# Substitutions in a minibinder against ribosome-recycling factor

The target was bacterial ribosome-recycling factor.

Target sequence: MNYEEIKSTADNEMKEAVKSFEGRIANIKAGRASESVLDGITFSYFGNETPINQAATITIPEARLLVIKPWDKSNIGPIEKAILKADIGINPQNDGEVIRLPFPTLTEDRRKEYTKEVSKYAEDAKVSIRNKRRDAMDDVKKSEKSGDITEDDRFSLEEELQNITDKSIDEVEKLADKKNKELLTV

Starting binder sequence: SGDTKEERIARMKKKAEEQAKQIEQQKKKLKRMIESGEDPEEVALHKKFVEALQKGHKKELAEIEREMQ

A model of the two together, with the target as the first chain:
């Protein structure tokens, strides 16, 4: 392999490891308010089954509060009833102007469990990244022995591979810290 | 502790795009109902539905403008 092939392969494989980690932690739900709780809930609007988000402004003013403001106030009752019928585990609070959905707090035990999962996935990703570095270093050794790269090229490539590795590990740590803050501040 | 401003605006813009598609679909349905000679009472009801969706879409666009200021 030449210099650029070794560097490009390592960089791409490490980026894939970071992307895989990012996907795994995205599946860990933080208990935050989300419009997705309303998915599949419809009410009758002029005789048409209508999704709530197509007849109301939906905002998330706080991490565990979702607010529904119907554009037509006559829909506030029908929308509230549709939410109650869907039995999503949240009691809607109707003040005649908006409907508030207070999302329940995750238990401390559940948050700790999720934080442990994030840490486990982060360590798995770092191990994968270090394995890719090791594979790339093996390629460097073989390419120098075969004469495809010089000794000076080997030294430069080893430094670049270490820098790519450090950057990839740092990205995993940043993603993990961000997710853990979301889990603990909610 | 809630949405960032940028997150709110992005979500609102995506919803406005979905609303525009819904309105276009419902306008096409209304046109077909008129051309096929459907019950005038049902046509009038669907026309009110399209108008209500258009009003809501205008309100959503106005909310996006306010959030961007």
């Amino acid at each position: 392999m030449n210099y650029e092939e070794i560097k490009s392969t390592a960089d791409n494989e490490m980026k894939e490891a970071v992307k895989s980690f990012e996907g795994r932690i995205a599946n860990i739900k933080a208990g935050r308010a989300s419009e997705s709780v309303l998915d599949g809930i419809t009410f009758s609007y002029f005789g048409n089954e209508t999704p709530i988000n197509q007849a109301a402004t939906i905002t998330i003013p706080e991490a565990r509060l979702l607010v529904i403001k119907p554009w037509d106030k006559s829909n506030i009752g029908p929308i509230e009833k549709a939410i109650l019928k869907a039995d999503i585990g949240i009691n809607p609070q109707n003040d005649g102007e908006v409907i508030r959905l207070p999302f329940p707090t995750l238990t401390e035990d559940r948050r700790k469990e999720y934080t442990k999962e994030v840490s486990k996935y982060a360590e798995d990703a770092k191990v994968s990244i270090r394995n890719k570095r090791r594979d790339a270093m093996d390629d460097v050794k073989k390419s120098e022995k075969s004469g495809d790269i010089t000794e000076d090229d080997r030294f430069s490539l080893e430094e670049e591979l270490q820098n790519i590795t450090d950057k990839s590990i740092d990205e995993v740590e940043k993603l993990a810290d961000k997710k853990n803050k979301e889990l603990l501040t909610v | 502790s809630g949405d960032t401003k940028e997150e709110r605006i992005a979500r609102m813009k995506k919803k406005a795009e979905e609303q525009a598609k819904q309105i276009e679909q419902q306008k096409k349905k209304l046109k077909r109902m008129i051309e096929s000679g459907e019950d005038p009472e049902e046509v009038a009801l669907h026309k009110k539905f399209v108008e209500a969706l258009q009003k809501g879409h205008k309100k959503e666009l106005a909310e996006i403008e306010r959030e961007m200021q």

All structures and changes in binding described here were predicted by computer rather than measured.

## Step 1: S1L+G2R+Q19L

The binder's Ser1 and Gly2 grazed the target loop around Glu62, while Gln19, in its first helix, rested against target Trp71. These substitutions were predicted to be harmless, and the baseline stayed. Leu19 still met Trp71, although binder Arg11 lost its salt bridge to target Glu35.

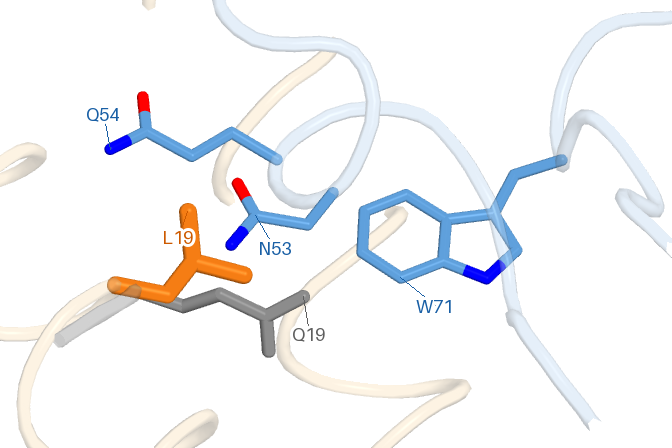
Q19L, with the old side chain gray, the new one orange, and target Asn53, Gln54 and Trp71 blue. Only one of the repeated predictions is pictured each time, with dashes for its possible hydrogen bonds; some don't hold up in repeat predictions, and the text doesn't count them.

## Step 2: Q19R+K31R+A52F

Binder Gln19 touched target Trp71, Lys31 had no consistent partner, and second-helix Ala52 sat against target Tyr45 and Phe46. The variant ranked far worse and could not be placed reliably. Phenylalanine may have crowded those rings, but its effect was not isolated.

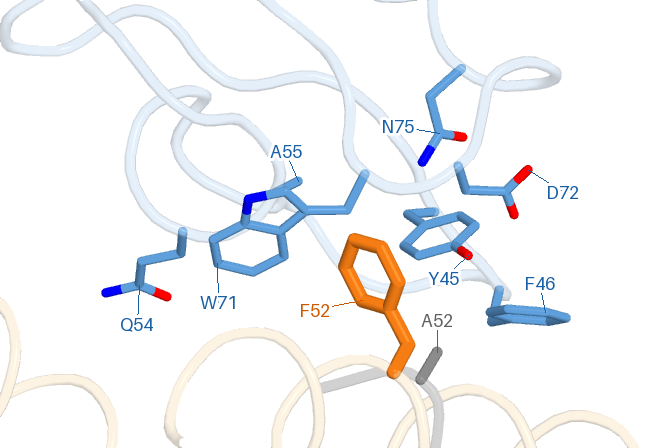
A52F near target Tyr45, Phe46 and Trp71.

## Step 3: K48H+F49I+G56N

Along the binder's second helix, Lys48 met target Phe46, Phe49 lay against target Tyr45, Phe46 and Asn48, and Gly56 skimmed target Trp71. The modelled interface deteriorated sharply. No dependable structure emerged to show which substitution mattered.

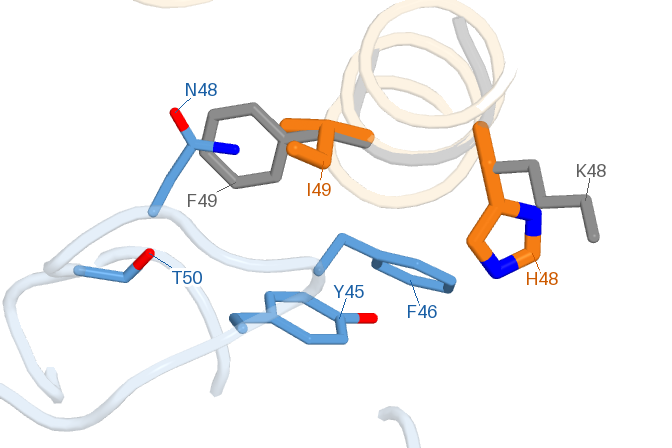
F49I and K48H, overlaid on the baseline's pose, near target Tyr45, Phe46 and Asn48.

## Step 4: F49L

This substitution changed only the binder ring facing target Tyr45, Phe46 and Asn48. It was predicted to be harmful, and the binder's placement became uncertain. Leucine is hydrophobic too, but probably could not replace a flat aromatic face.

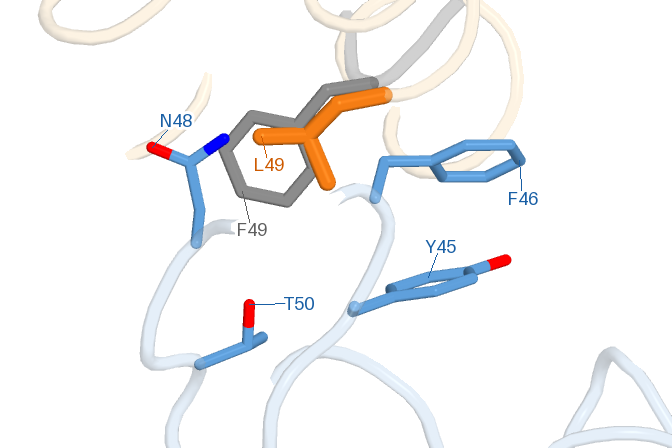
F49L beside target Tyr45, Phe46 and Asn48.

## Step 5: F49N

Asparagine replaced the same ring at the target's Tyr45 and Phe46 patch. Affinity was expected to fall greatly. There was no trustworthy pose, but a small polar side chain plausibly sacrificed even the hydrophobic contact leucine could offer.

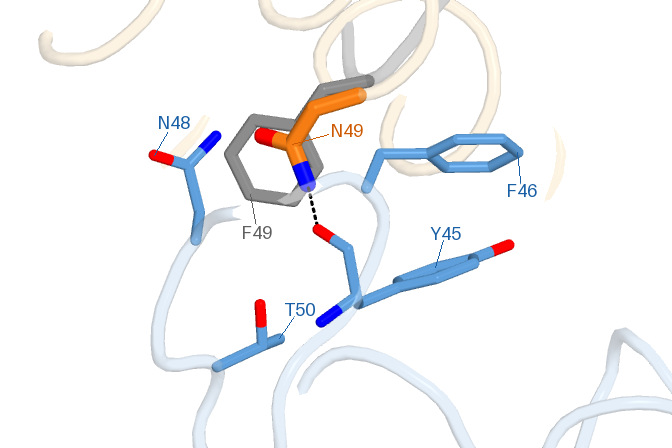
F49N beside target Tyr45, Phe46 and Asn48.

## Step 6: K59E

Lys59, in the binder's second helix, leaned on target Trp71 and hydrogen-bonded to its backbone. Reversing the charge left the ranking about level and was not adopted. Glu59 kept only the packing, suggesting that the bond and positive charge were dispensable.

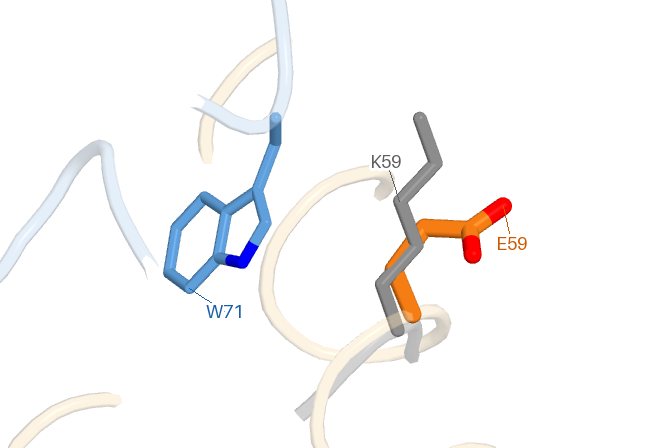
K59E next to target Trp71.

## Step 7: D3E+G56P+K59E

Asp3, in the binder's N-terminal loop, brushed target Ile60, while binder Gly56 and Lys59 bordered target Trp71. The combination ranked worse, with no reliable placement. Since K59E alone had been tolerated, suspicion fell on the others, particularly proline, which tends to disrupt helices.

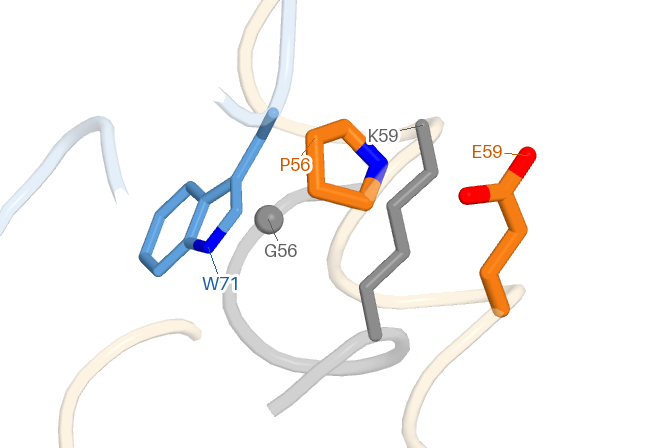
G56P and K59E around target Trp71.

## Step 8: F49Y

A hydroxyl was added to the binder ring lying against target Tyr45, Phe46 and Asn48. The modelled interface improved, and this variant became the baseline. Tyr49 preserved those contacts and hydrogen-bonded to target Thr50, the likely source of the gain.

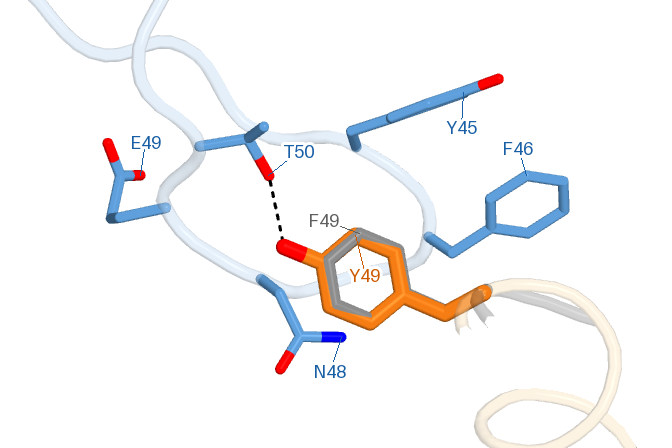
F49Y among target Tyr45, Phe46, Asn48 and Thr50.

## Step 9: H46T

His46, in the binder's second helix, only just reached target Asn48. Threonine made little predicted difference and was not kept. It had no lasting target contact, consistent with a peripheral position.

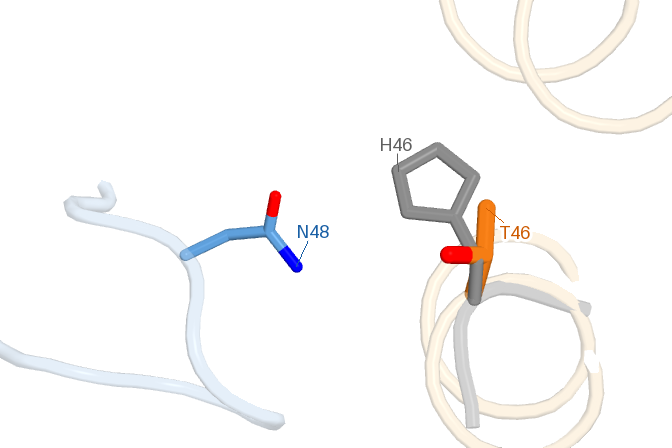
H46T near target Asn48.

## Step 10: K15Q

In the binder's first helix, Lys15 lay against target Asn53 and Trp71 and hydrogen-bonded to the backbone of target Ala56. Glutamine was expected to enhance affinity greatly and joined F49Y in the baseline.

Gln15 bonded to the backbones of both Asn53 and Ala56, probably because an amide can both donate and accept hydrogen bonds. Elsewhere, binder Asp3 and Arg11 engaged target Ile60, and binder Glu18 bonded to Asn53, while binder Lys59 lost its packing with Trp71.

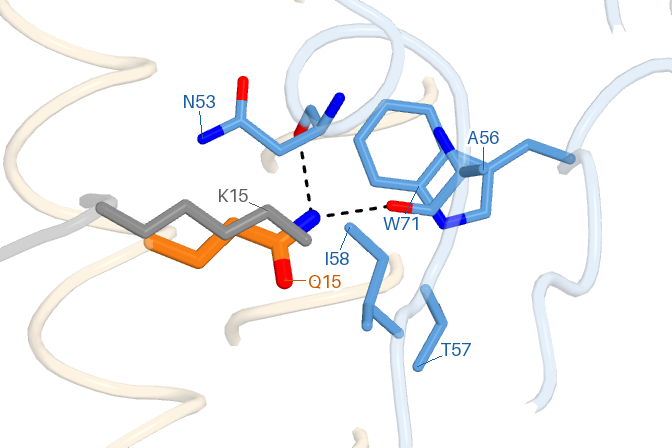
K15Q with target Asn53, Ala56 and Trp71.

## Step 11: D3L

Binder Asp3 now shared a backbone-to-backbone hydrogen bond with target Ile60. With leucine there, the modelled interface deteriorated. The bond vanished, as did binder Arg11's contact with Ile60, suggesting that the aspartate side chain had helped position the loop.

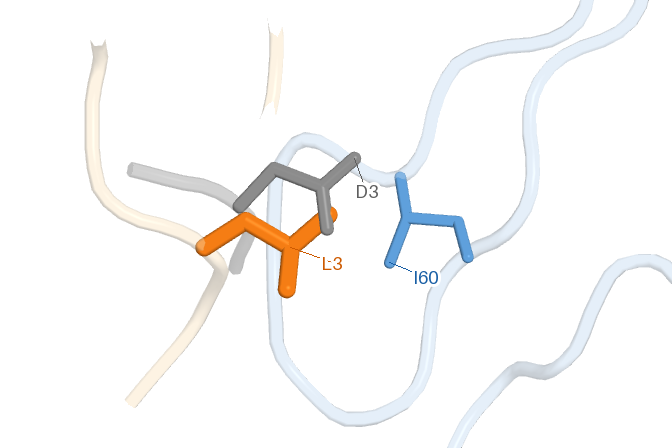
D3L beside target Ile60.

## Step 12: D3F+R11K+E18D

Binder Asp3 and Arg11 contacted target Ile60, Arg11 also formed a salt bridge with target Glu35, and binder Glu18 bonded to target Asn53. Replacing them was predicted to be very harmful. Phe3 lay against Ile60 without the backbone bond, Lys11 scarcely reached Glu35, and Asp18 lost the bond to Asn53. Lysine and aspartate conserved charge but may have lacked the necessary reach.

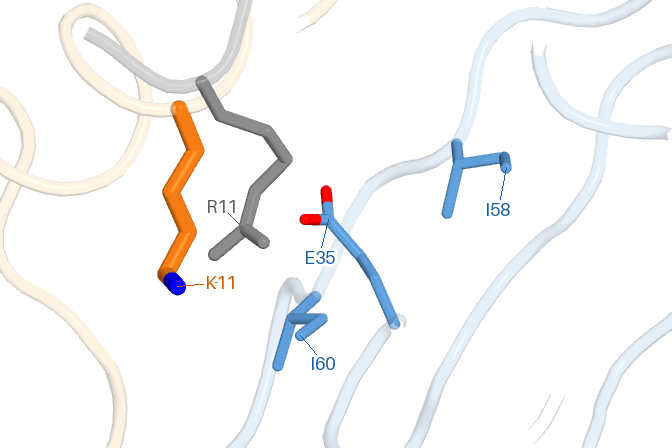
R11K near target Glu35, Ile58 and Ile60.

## Step 13: Q15T+K59W+E60N

Binder Gln15 bonded to the target backbone at Asn53 and Ala56, Lys59 grazed target Trp71, and Glu60 bonded to target Thr57. The variant ranked better, and all three substitutions entered the baseline.

Trp59 and Asn60 both settled against Trp71, whereas Thr15 made only light contacts. Binder Asp3 engaged target Ile60 more closely, and Arg11 bonded to the backbone of target Ile58. Binder Gln19 and Gln22 lost contacts with target Asn53 and Gln54, respectively. Better coverage of Trp71 may have helped offset the lost bonds, though no single substitution could be credited.

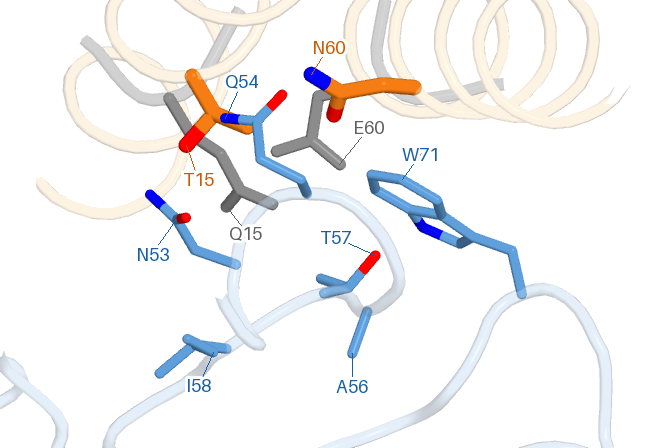
Q15T and E60N with target Asn53, Ala56, Thr57 and Trp71.

## Step 14: S1R+G2A+Y49W

The backbone of binder Ser1 bonded to target Arg32, Gly2 skimmed the loop around target Pro61, and Tyr49 met target Tyr45, Phe46, Asn48 and Thr50. A large drop in predicted affinity followed the substitutions. Arg1 lost the Arg32 bond, Ala2 rested on Pro61, and Trp49 retained tyrosine's contacts, including the hydrogen bond. These modest shifts did not clearly explain the result.

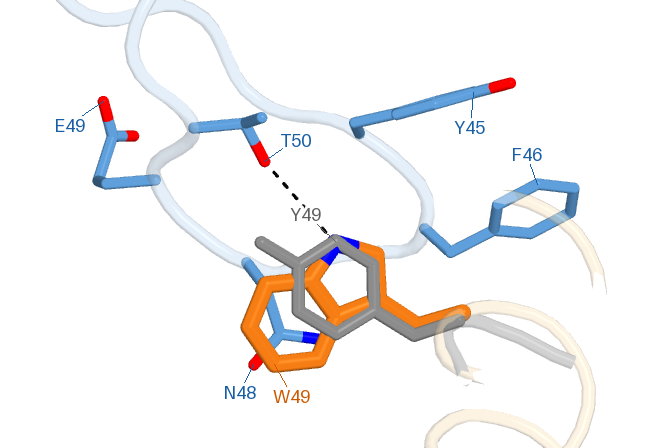
Y49W among target Tyr45, Phe46, Asn48 and Thr50.

## Step 15: T15M+L45K+W59K

Binder Thr15 lightly touched target Asn53, Gln54 and Trp71, Leu45 sat against target Phe46, and Trp59 lay on Trp71. This set ranked worse. Met15 pressed against Asn53 and Trp71, and both lysines kept their predecessors' partners. The contacts gave no clear cause, though flexible, charged lysines may cover aromatic rings less well.

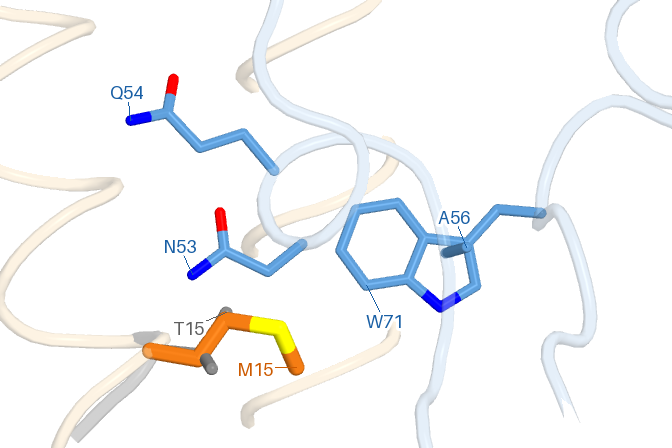
T15M near target Asn53, Gln54 and Trp71.

## Step 16: S1T+E18Y+K48L

Binder Ser1 and Glu18 hydrogen-bonded to target Arg32 and Asn53, respectively, and Lys48 rested on target Phe46. The modelled interface deteriorated severely. Thr1's backbone bonded to target Ala63 instead, Leu48 still met Phe46, and Tyr18 merely brushed target Asn53 and Gln54. As in step 12, losing Glu18's bond may have contributed.

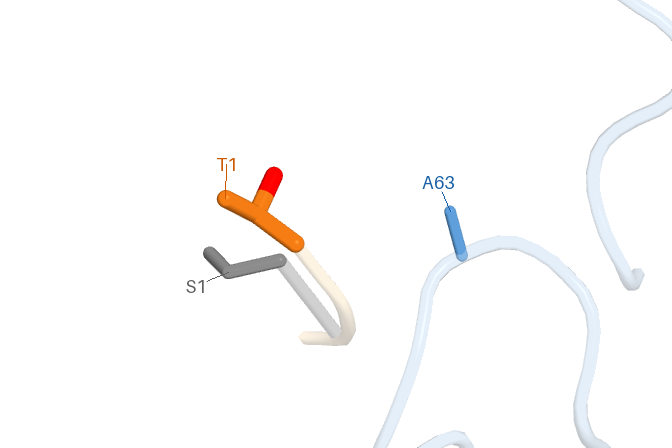
S1T beside target Ala63.

## Step 17: Q19Y

Binder Gln19 lay against target Trp71. Tyrosine in its place ranked far worse, despite keeping that contact, adding packing with target Gln54 and bonding to the Gln54 backbone. The contacts did not account for this, although the ring may have been too bulky.

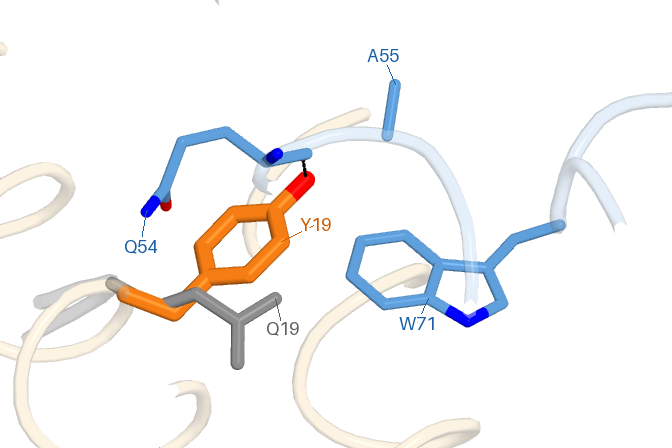
Q19Y with target Gln54, Ala55 and Trp71.

## The resulting design: K15T+F49Y+K59W+E60N

The baseline from step 13 was the best overall, ranking far better than the start with a confidently predicted interface.

Final sequence: SGDTKEERIARMKKTAEEQAKQIEQQKKKLKRMIESGEDPEEVALHKKYVEALQKGHKWNLAEIEREMQ

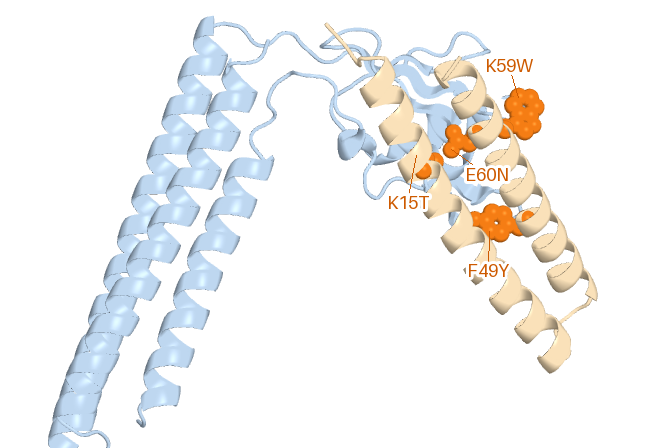
The final complex, with the target pale blue, the binder pale orange and side chains that differ from the start as orange spheres.

## What this target wants from a binder

At the target's Tyr45 and Phe46 patch, the predictions favored tyrosine at binder position 49, combining aromatic packing with a bond to target Thr50, flanked by binder Leu45, Lys48 and a small Ala52. Around target Trp71, they favored binder Gln19, Trp59 and Asn60. At binder position 15, glutamine far outranked lysine, while threonine was supported only alongside Trp59 and Asn60.

The favored polar contacts joined binder Asp3 to target Ile60's backbone, Arg11 to target Glu35, and Glu18 to target Asn53, though the last two binder residues were never varied alone.

The predictions argued against leucine or asparagine at binder position 49, leucine at 3 and tyrosine at 19. Helical proline, bulk at 52, tryptophan at 49 and shorter side chains at 11 and 18 were suspect only from combined substitutions. Extra contacts alone did not ensure better predicted binding.